# Reading a minibinder interface on a methyltransferase

The surface our binder covers is a patchwork: a stretch of helix, a loop that runs from a pair of glycines into exposed leucines, and neighbouring strands joined by a turn. It belongs to a protein-glutamate O-methyltransferase from Silvanigrellaceae, and the sequence may represent just one domain.

Here is the target: MHELNDEVFLFFSRFIESEIGIQYNETNRYLLLSRIQNIAKFLNFSDIDSLWKDIKTHGVNESAKSLILDIATNNETSFFRDPHVFDFFKNEFILNIMKNKDKIRIWSAAASTGQEAYSLAMIMSELNEKGLNKSYEIIATDISERVLKQAENGTYSQLEIQRGLPMNLMVKYFDQVSIDNSSLPFYKVKKELSSHIKFMQLNLLNPWHHQGNFDIIFCRNVLIYQSVENKKQIISRFAKMLLPGGYLILGGAESLLQLSNDYDLEVFGNASVHKLKADIVQNI

And here is the 94-residue starting minibinder: MTLEELKRKFPKVVEYIEKSGKSLIESAELLIKKEGVSYEEVKNAYKLLASMSDEELEEIYELRNGFDSYDDFEADLYAAVEAFEDLDEDEDEE

Predicted complex (target, then binder):
């Protein structure tokens, strides 16, 4: 049992790191083994041993690779995750810092199943109904094609939609729908929100070909397992994608400590945010 | 080392940890960038904190906001210490 767990751990940790740079080690070994159990379940294996035997015999095909990377990066998320970040976005960034700017470009990097991107869209829609009148575009990227298809479809289970979403916004921005053979209700986002979001597959370690000039980048809960070298590279590239005075928003367990000198740390209530320094010039 | 000895040696760090309600790595960035505490002081304080007994760590956990359980606090602490160790190692390799 112990030897099999070590061999399985080493294979998956090396495979995942080589593909997307996420590091698993002894301190998060339990998390990876939990994720391997989910991989076995989704691939219709009864246990990790059965999965491992199949991998040794047949290798990892492209669909299995896609699933492994999806589960390895899949963190459970919610609408308005860490509400203080969205309080900053609404009350300080949009209403104050950007008050004189008519068009806002937003990047949700590692957008997962889309709750972050739709939360931002709902804030913009609510403010625009109250007279803000700003156009906006959200670029939502993730490495997982599966989660991006879910995000584009914008259909959530009852459990998913109840996590963090106020009832008034659920009723306003989602339609209840039926899914084949399911007795449980699902909720599909209305086109008035989804029309503002462009979904794109992107590995943060690969070259980036989408247009820069972002006012704000959200890169939350994805860098935590990257190597220091990869973190430095990604964060430096974000600085080049931001407009002067733009912001980088990280997850609550993430920081730029010893990783970058391109940003100033700012605090708004309980939100810690990183503002691009004024002397960082992006060539347009 | 006891909590009182840690407070005596690193008073800004311990006071911040007790009151912050934020993750320990986010608290470290704020301590360094906003409170003027050196990187080495924060790193050394966190390493000493992680070396304390379970009984002493539970005492500190009971004083803190921001964690649902002792296991969450302990996991956050060891992850923060490992983050400092990774930064030191990668600096030597670069």
């Amino acid at each position: 049992m112990h030897e099999l767990n070590d061999e399985v751990f080493l294979f998956f940790s090396r495979f995942i790191e080589s593909e997307i740079g996420i590091q698993y080690n002894e301190t998060n070994r339990y998390l990876l083994l939990s994720r391997i159990q989910n991989i076995a379940k989704f691939l219709n294996f009864s246990d990790i041993d059965s999965l491992w035997k199949d991998i040794k015999t047949h290798g990892v095909n492209e669909s299995a690779k896609s699933l492994i990377l999806d589960i390895a990066t899949n963190n459970e998320t919610s609408f308005f995750r860490d509400p203080h970040v969205f309080d900053f976005f609404k009350n300080e960034f949009i209403l104050n810092i950007m008050k004189n700017k008519d068009k806002i470009r937003i990047w949700s990097a590692a957008a997962s199943t889309g709750q972050e991107a739709y939360s931002l869209a709902m804030i913009m829609s609510e403010l625009n109904e109250k007279g803000l009148n700003k156009s906006y575009e959200i670029i939502a990227t993730d490495i997982s094609e599966r989660v991006l298809k879910q995000a584009e479809n914008g259909t959530y289970s009852q459990l998913e939609i109840q996590r963090g979403l106020p009832m008034n916004l659920m009723v306003k921005y989602f339609d209840q729908v039926s899914i084949d053979n399911s007795s449980l209700p699902f909720y599909k986002v209305k086109k008035e929100l989804s029309s503002h979001i462009k979904f794109m597959q992107l590995n943060l370690l690969n070259p980036w070909h989408h247009q820069g000039n972002f006012d704000i980048i959200f890169c939350r809960n994805v860098l935590i397992y990257q190597s220091v070298e990869n973190k430095k590279q990604i964060i430096s590239r974000f600085a080049k994608m931001l407009l002067p005075g733009g912001y980088l928003i990280l997850g609550g367990a993430e920081s730029l400590l010893q990783l970058s000198n391109d940003y100033d740390l700012e605090v708004f209530g309980n939100a810690s945010v990183h503002k691009l320094k004024a002397d960082i010039v992006q060539n347009i | 080392m006891t909590l009182e000895e840690l407070k005596r040696k690193f008073p800004k760090v311990v006071e911040y940890i007790e009151k912050s309600g934020k993750s320990l790595i986010e608290s470290a960035e704020l301590l360094i960038k906003k409170e003027g505490v050196s990187y080495e002081e924060v790193k050394n304080a966190y390493k000493l904190l992680a070396s304390m007994s379970d009984e002493e760590l539970e005492e500190i956990y009971e004083l803190r906001n921001g964690f649902d359980s002792y296991d969450d606090f302990e996991a956050d602490l060891y992850a923060a210490v490992e983050a400092f160790e990774d930064l030191d190692e990668d600096e030597d390799e670069e």

Every structure and binding effect we discuss is computed from modelled interfaces, not measured.

At the outset, the binder's third helix lies along the target's leucine-rich loop and strands, while its sixth helix reaches target Val228. Substitutions always refer to the binder, and each variant is built on, and compared with, the running best.

## 1. Phe84Leu

Introduced into this binder, Phe84Leu is predicted to impair binding. Phe84, on the sixth helix, rests against target Leu257, and with leucine there the model cannot place the binder reliably. Both residues are hydrophobic, so the ring's size or flat shape probably matters.

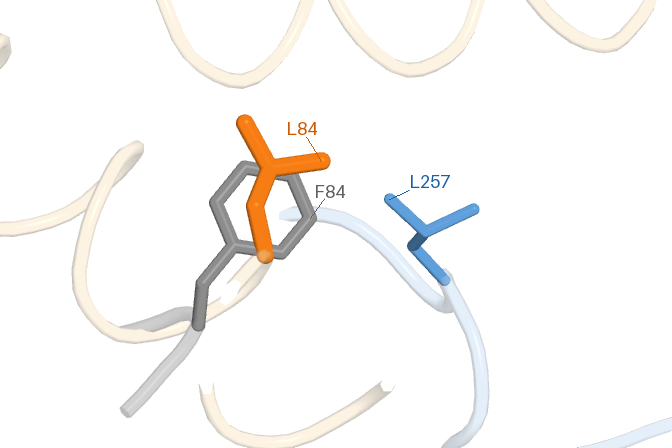
Phe84Leu beside target Leu257, with the old side chain gray, the new one orange and target residues blue. Here and below, any dashes link polar atoms that lie close in one sampled model; the discussion ignores those that don't recur across predictions.

## 2. Asp90Glu/Glu94Ala

As a result of Asp90Glu/Glu94Ala, predicted affinity holds about level. Glu90 keeps the sixth helix's contact with target Val228, though it sits near the like-charged Glu229. Position 94, at the binder's tail, makes no lasting contact either way. We keep the starting design.

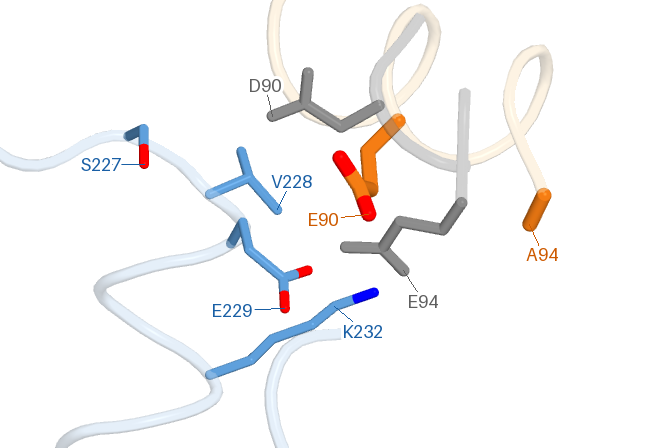
Asp90Glu/Glu94Ala, shown with target Val228, Glu229 and Lys232.

## 3. Leu30Met

In the presence of Leu30Met, modelled binding appears diminished. Leu30, on the third helix, leans on target Leu265, whereas the methionine variant finds no dependable placement. A longer, more flexible chain may fit poorly against this strand.

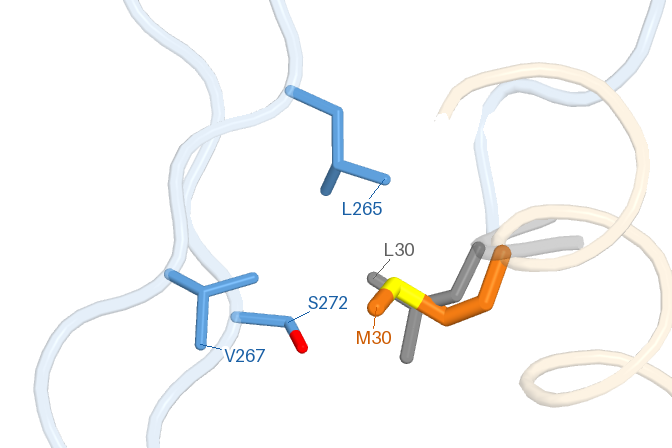
Leu30Met near target Leu265, Val267 and Ser272.

## 4. Ala28Leu/Asp90Ser

Next comes Ala28Leu/Asp90Ser, and predicted affinity worsens. Originally, Ala28 on the third helix grazes target Leu257, and Asp90 meets Val228. The variant's docking is uncertain. Added bulk at 28 or the loss of the acid at 90 could be responsible, and we cannot separate them.

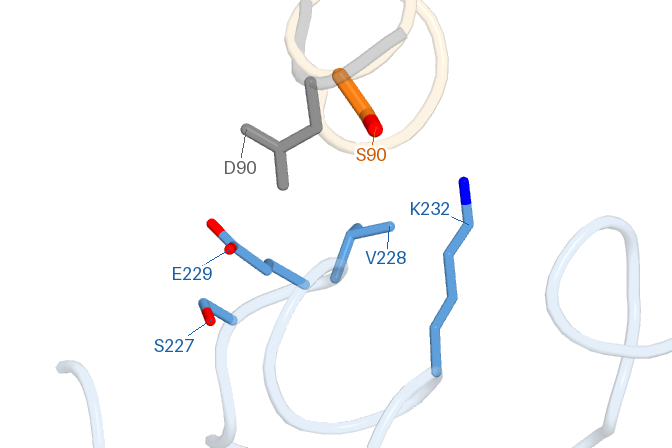
Asp90Ser near target Val228, Glu229 and Lys232, with the variant laid onto the earlier design's pose.

## 5. Lys22Asp

With Lys22Asp, the binder is expected to bind less avidly. Lys22, in a loop before the third helix, hydrogen-bonds to the backbone of target Asn270. With aspartate, no convincing arrangement emerges. A short, charged side chain may be unable to reach or cover this turn.

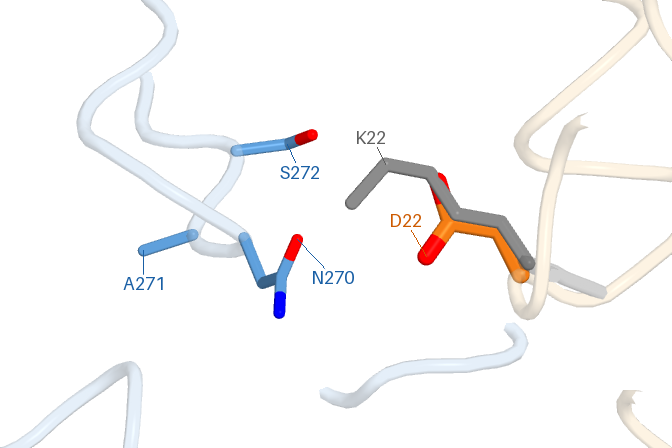
Lys22Asp near target Asn270, Ala271 and Ser272, with the variant laid onto the earlier design's pose.

## 6. Tyr39Phe

When introduced, Tyr39Phe impairs predicted binding. Tyr39, on the fourth helix, lies against target Gln258, and removing just its hydroxyl leaves the binder's placement unresolved. The polar tip may suit that neighbour, but the contacts show no hydrogen bond to explain it.

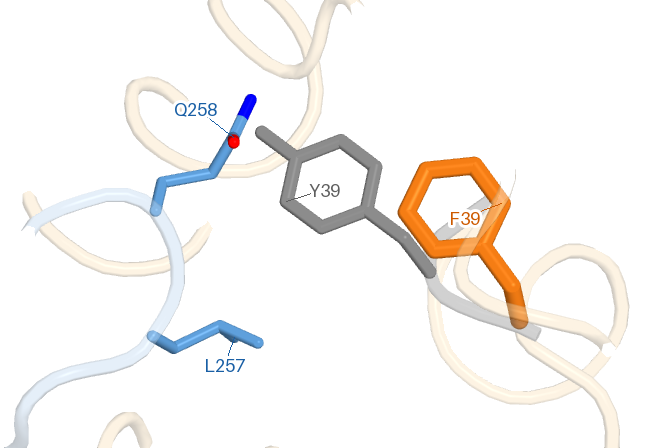
Tyr39Phe beside target Leu257 and Gln258.

## 7. Leu30Val

As a result of Leu30Val, predicted affinity increases greatly. Where leucine presses on target Leu265, valine only brushes Leu265, Val267 and Ser272. Nearby, binder Glu26 gives up its hydrogen bond to Ser272 and settles against Gly252, while binder Lys22 now bonds to Ser272.

Recall that methionine fares poorly here. A smaller side chain plausibly lets the helix seat better, even though its own contacts are lighter. This becomes the running best.

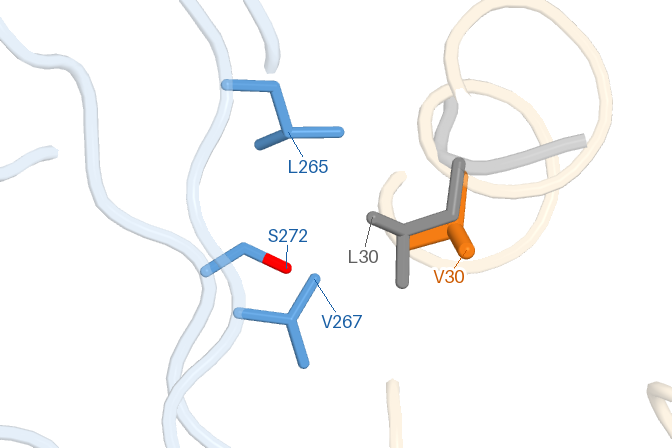
Leu30Val facing target Leu265, Val267 and Ser272.

## 8. Glu26Gln

In the presence of Glu26Gln, computed binding appears enhanced. Still on the third helix and still against target Gly252, the glutamine adds hydrogen bonds to the backbone of Gly251 and Glu254. Binder Lys22 also gains packing with Asn270.

Why might this help? An amide can donate hydrogen bonds to backbone carbonyls, which a charged carboxylate cannot, and it brings no negative charge toward Glu254. We carry Gln26 forward with Val30.

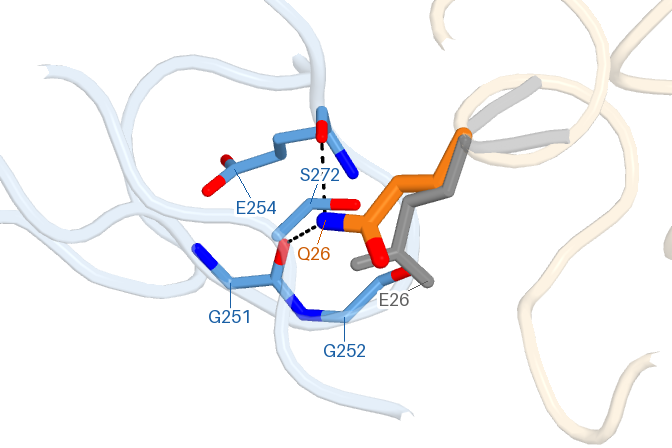
Glu26Gln with target Gly251, Gly252, Glu254 and Ser272.

## 9. Ile32Met/Asp90Pro

We turn to Ile32Met/Asp90Pro, for which predicted affinity falls. Methionine preserves the third helix's contact with target Leu257. Proline, however, gives up Asp90's packing with Val228 and the salt bridge it makes to Lys232 in the running best. Binder Glu91 takes over the unfavourable proximity to Glu229, and binder Tyr39 leaves Leu257. Proline may disturb the helix, although either substitution could contribute.

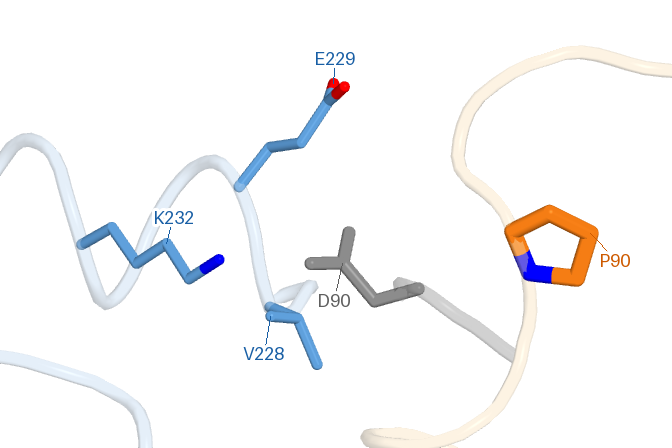
Asp90Pro near target Val228, Glu229 and Lys232.

## 10. Ile32Tyr

With Ile32Tyr, the model suggests the binder may well bind less avidly. Tyrosine still touches target Leu257, and binder Glu29 gains contact with Leu256, but binder Lys22 loses its bond to the Asn270 backbone. Perhaps the large ring nudges the helix out of position.

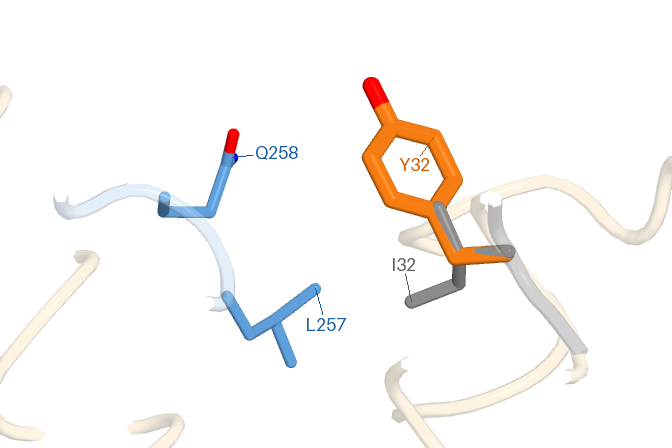
Ile32Tyr beside target Leu257 and Gln258.

## 11. Lys22Leu/Asp86Glu

Introduced together, Lys22Leu/Asp86Glu are predicted to improve binding. Leu22 trades lysine's backbone hydrogen bonds to target Gly269 and Asn270 for packing across Val267, Asn270, Ala271 and Ser272. On the sixth helix, Asp86 only skims Val228, while the longer Glu86 rests on it and forms a salt bridge with Lys231.

Elsewhere, binder Asn65 gains a hydrogen bond to Asn270, and Gln26 gains contact with Ser272 but loses its bond to Glu254. Broader coverage of the turn and longer reach toward the helix are both plausible benefits. The pair joins the running best.

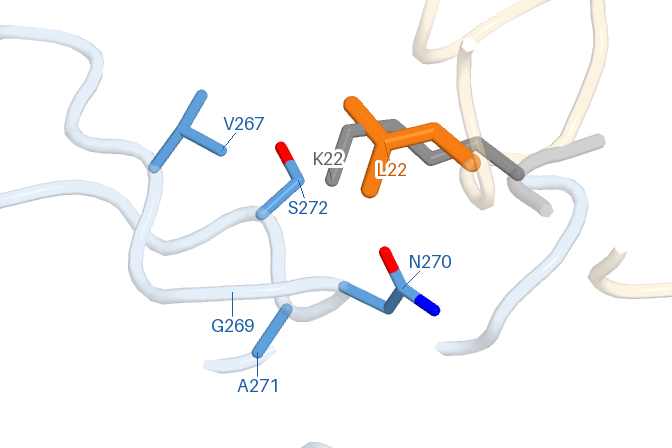
Lys22Leu against target Val267, Gly269, Asn270, Ala271 and Ser272.

## 12. Glu86Ile

As a result of Glu86Ile, predicted affinity stays about the same. Isoleucine loses the salt bridge to target Lys231 and hardly reaches Val228, and binder Asn65 lets go of Asn270. So those contacts seem dispensable here, perhaps because water competes for exposed polar groups. The running best retains Glu86.

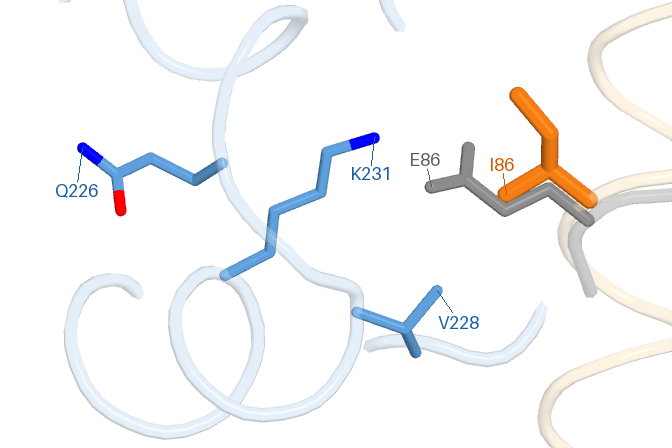
Glu86Ile near target Gln226, Val228 and Lys231.

## 13. Tyr39Lys

In the presence of Tyr39Lys, predicted binding appears weaker. Lysine keeps the contact with target Gln258 and even adds a hydrogen bond. But binder Glu86 loses Val228 and Lys231, and binder Asn65 loses Asn270. Given the previous variant, those losses are an incomplete explanation. Since phenylalanine also fares worse, this position may need both ring and hydroxyl.

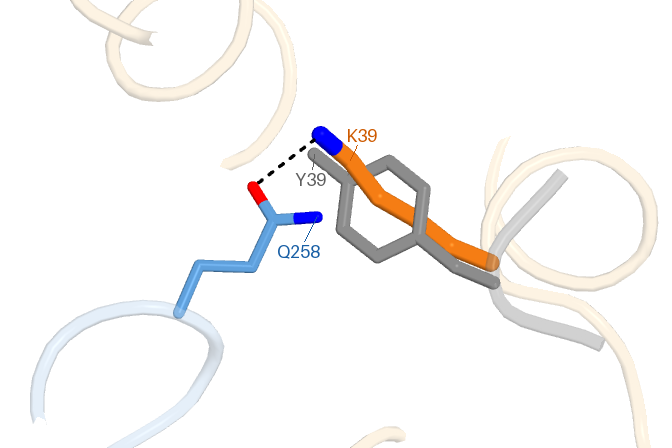
Tyr39Lys beside target Gln258.

## 14. Glu94Arg

Now take Glu94Arg, where predicted affinity is essentially maintained. Neither side chain engages the target steadily, which probably explains why reversing the charge at the tail matters so little. The running best is unchanged.

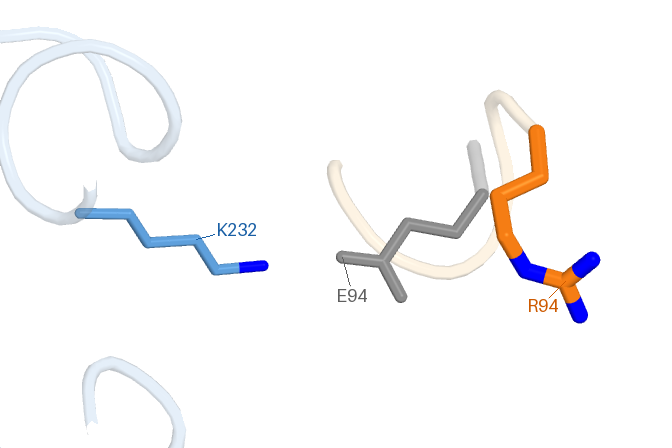
Glu94Arg, shown with target Lys232.

## 15. Leu22Pro/Leu63Lys

With Leu22Pro/Leu63Lys, the binder is expected to hold the target less tightly. Proline shrinks leucine's broad footprint to a glancing touch on target Asn270. Binder Glu29 loses His274 and Asn65 loses Asn270, though Gln26 regains Glu254. Position 63, on the fifth helix, stays off the interface. Lost coverage of the turn is the likelier cause, but Lys63 could affect the binder's own fold.

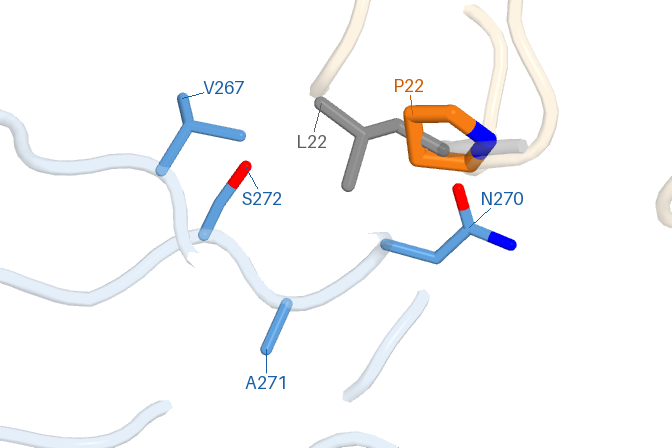
Leu22Pro near target Val267, Asn270, Ala271 and Ser272.

## What this target wants

The best design overall is variant 11, carrying Lys22Leu/Glu26Gln/Leu30Val/Asp86Glu. It is predicted to bind far better than the starting design, with a confidently modelled interface.

Its sequence is: MTLEELKRKFPKVVEYIEKSGLSLIQSAEVLIKKEGVSYEEVKNAYKLLASMSDEELEEIYELRNGFDSYDDFEADLYAAVEAFEELDEDEDEE

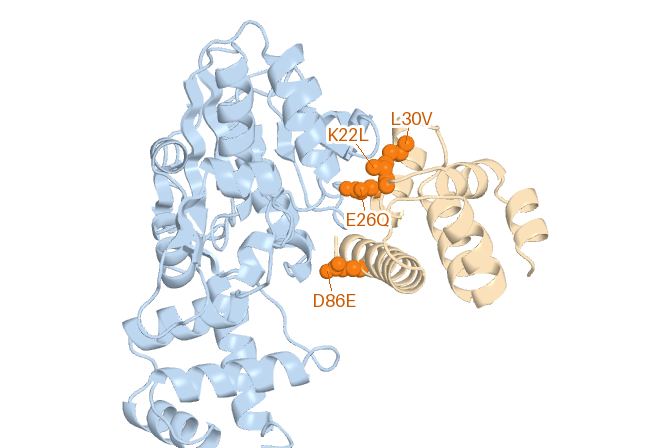
The final complex, with the target pale blue, the binder pale orange and side chains that differ from the start as orange spheres.

The predictions favor a closely seated third helix. That means a small hydrophobic residue at binder position 30, facing target Leu265, and a neutral amide at 26 for the backbone of the glycine loop. Binder Glu29, never varied, hydrogen-bonds to target His274 and the Leu256 backbone. Leucine at binder position 22 appears to suit the turn around target Asn270, though it is only tested alongside Glu86.

Around target Leu257 and Gln258, the predictions favor keeping the binder's Ile32, Phe84 and Tyr39. Facing the target helix, an acid at binder position 90 looks the safer choice, while 86 accepts glutamate or isoleucine and 94 seems indifferent.

They argue against a long side chain at 30, a bulky ring at 32, aspartate at 22 and, less certainly, proline at 22 or 90. On this surface, how the whole binder sits appears to matter more than any one added contact.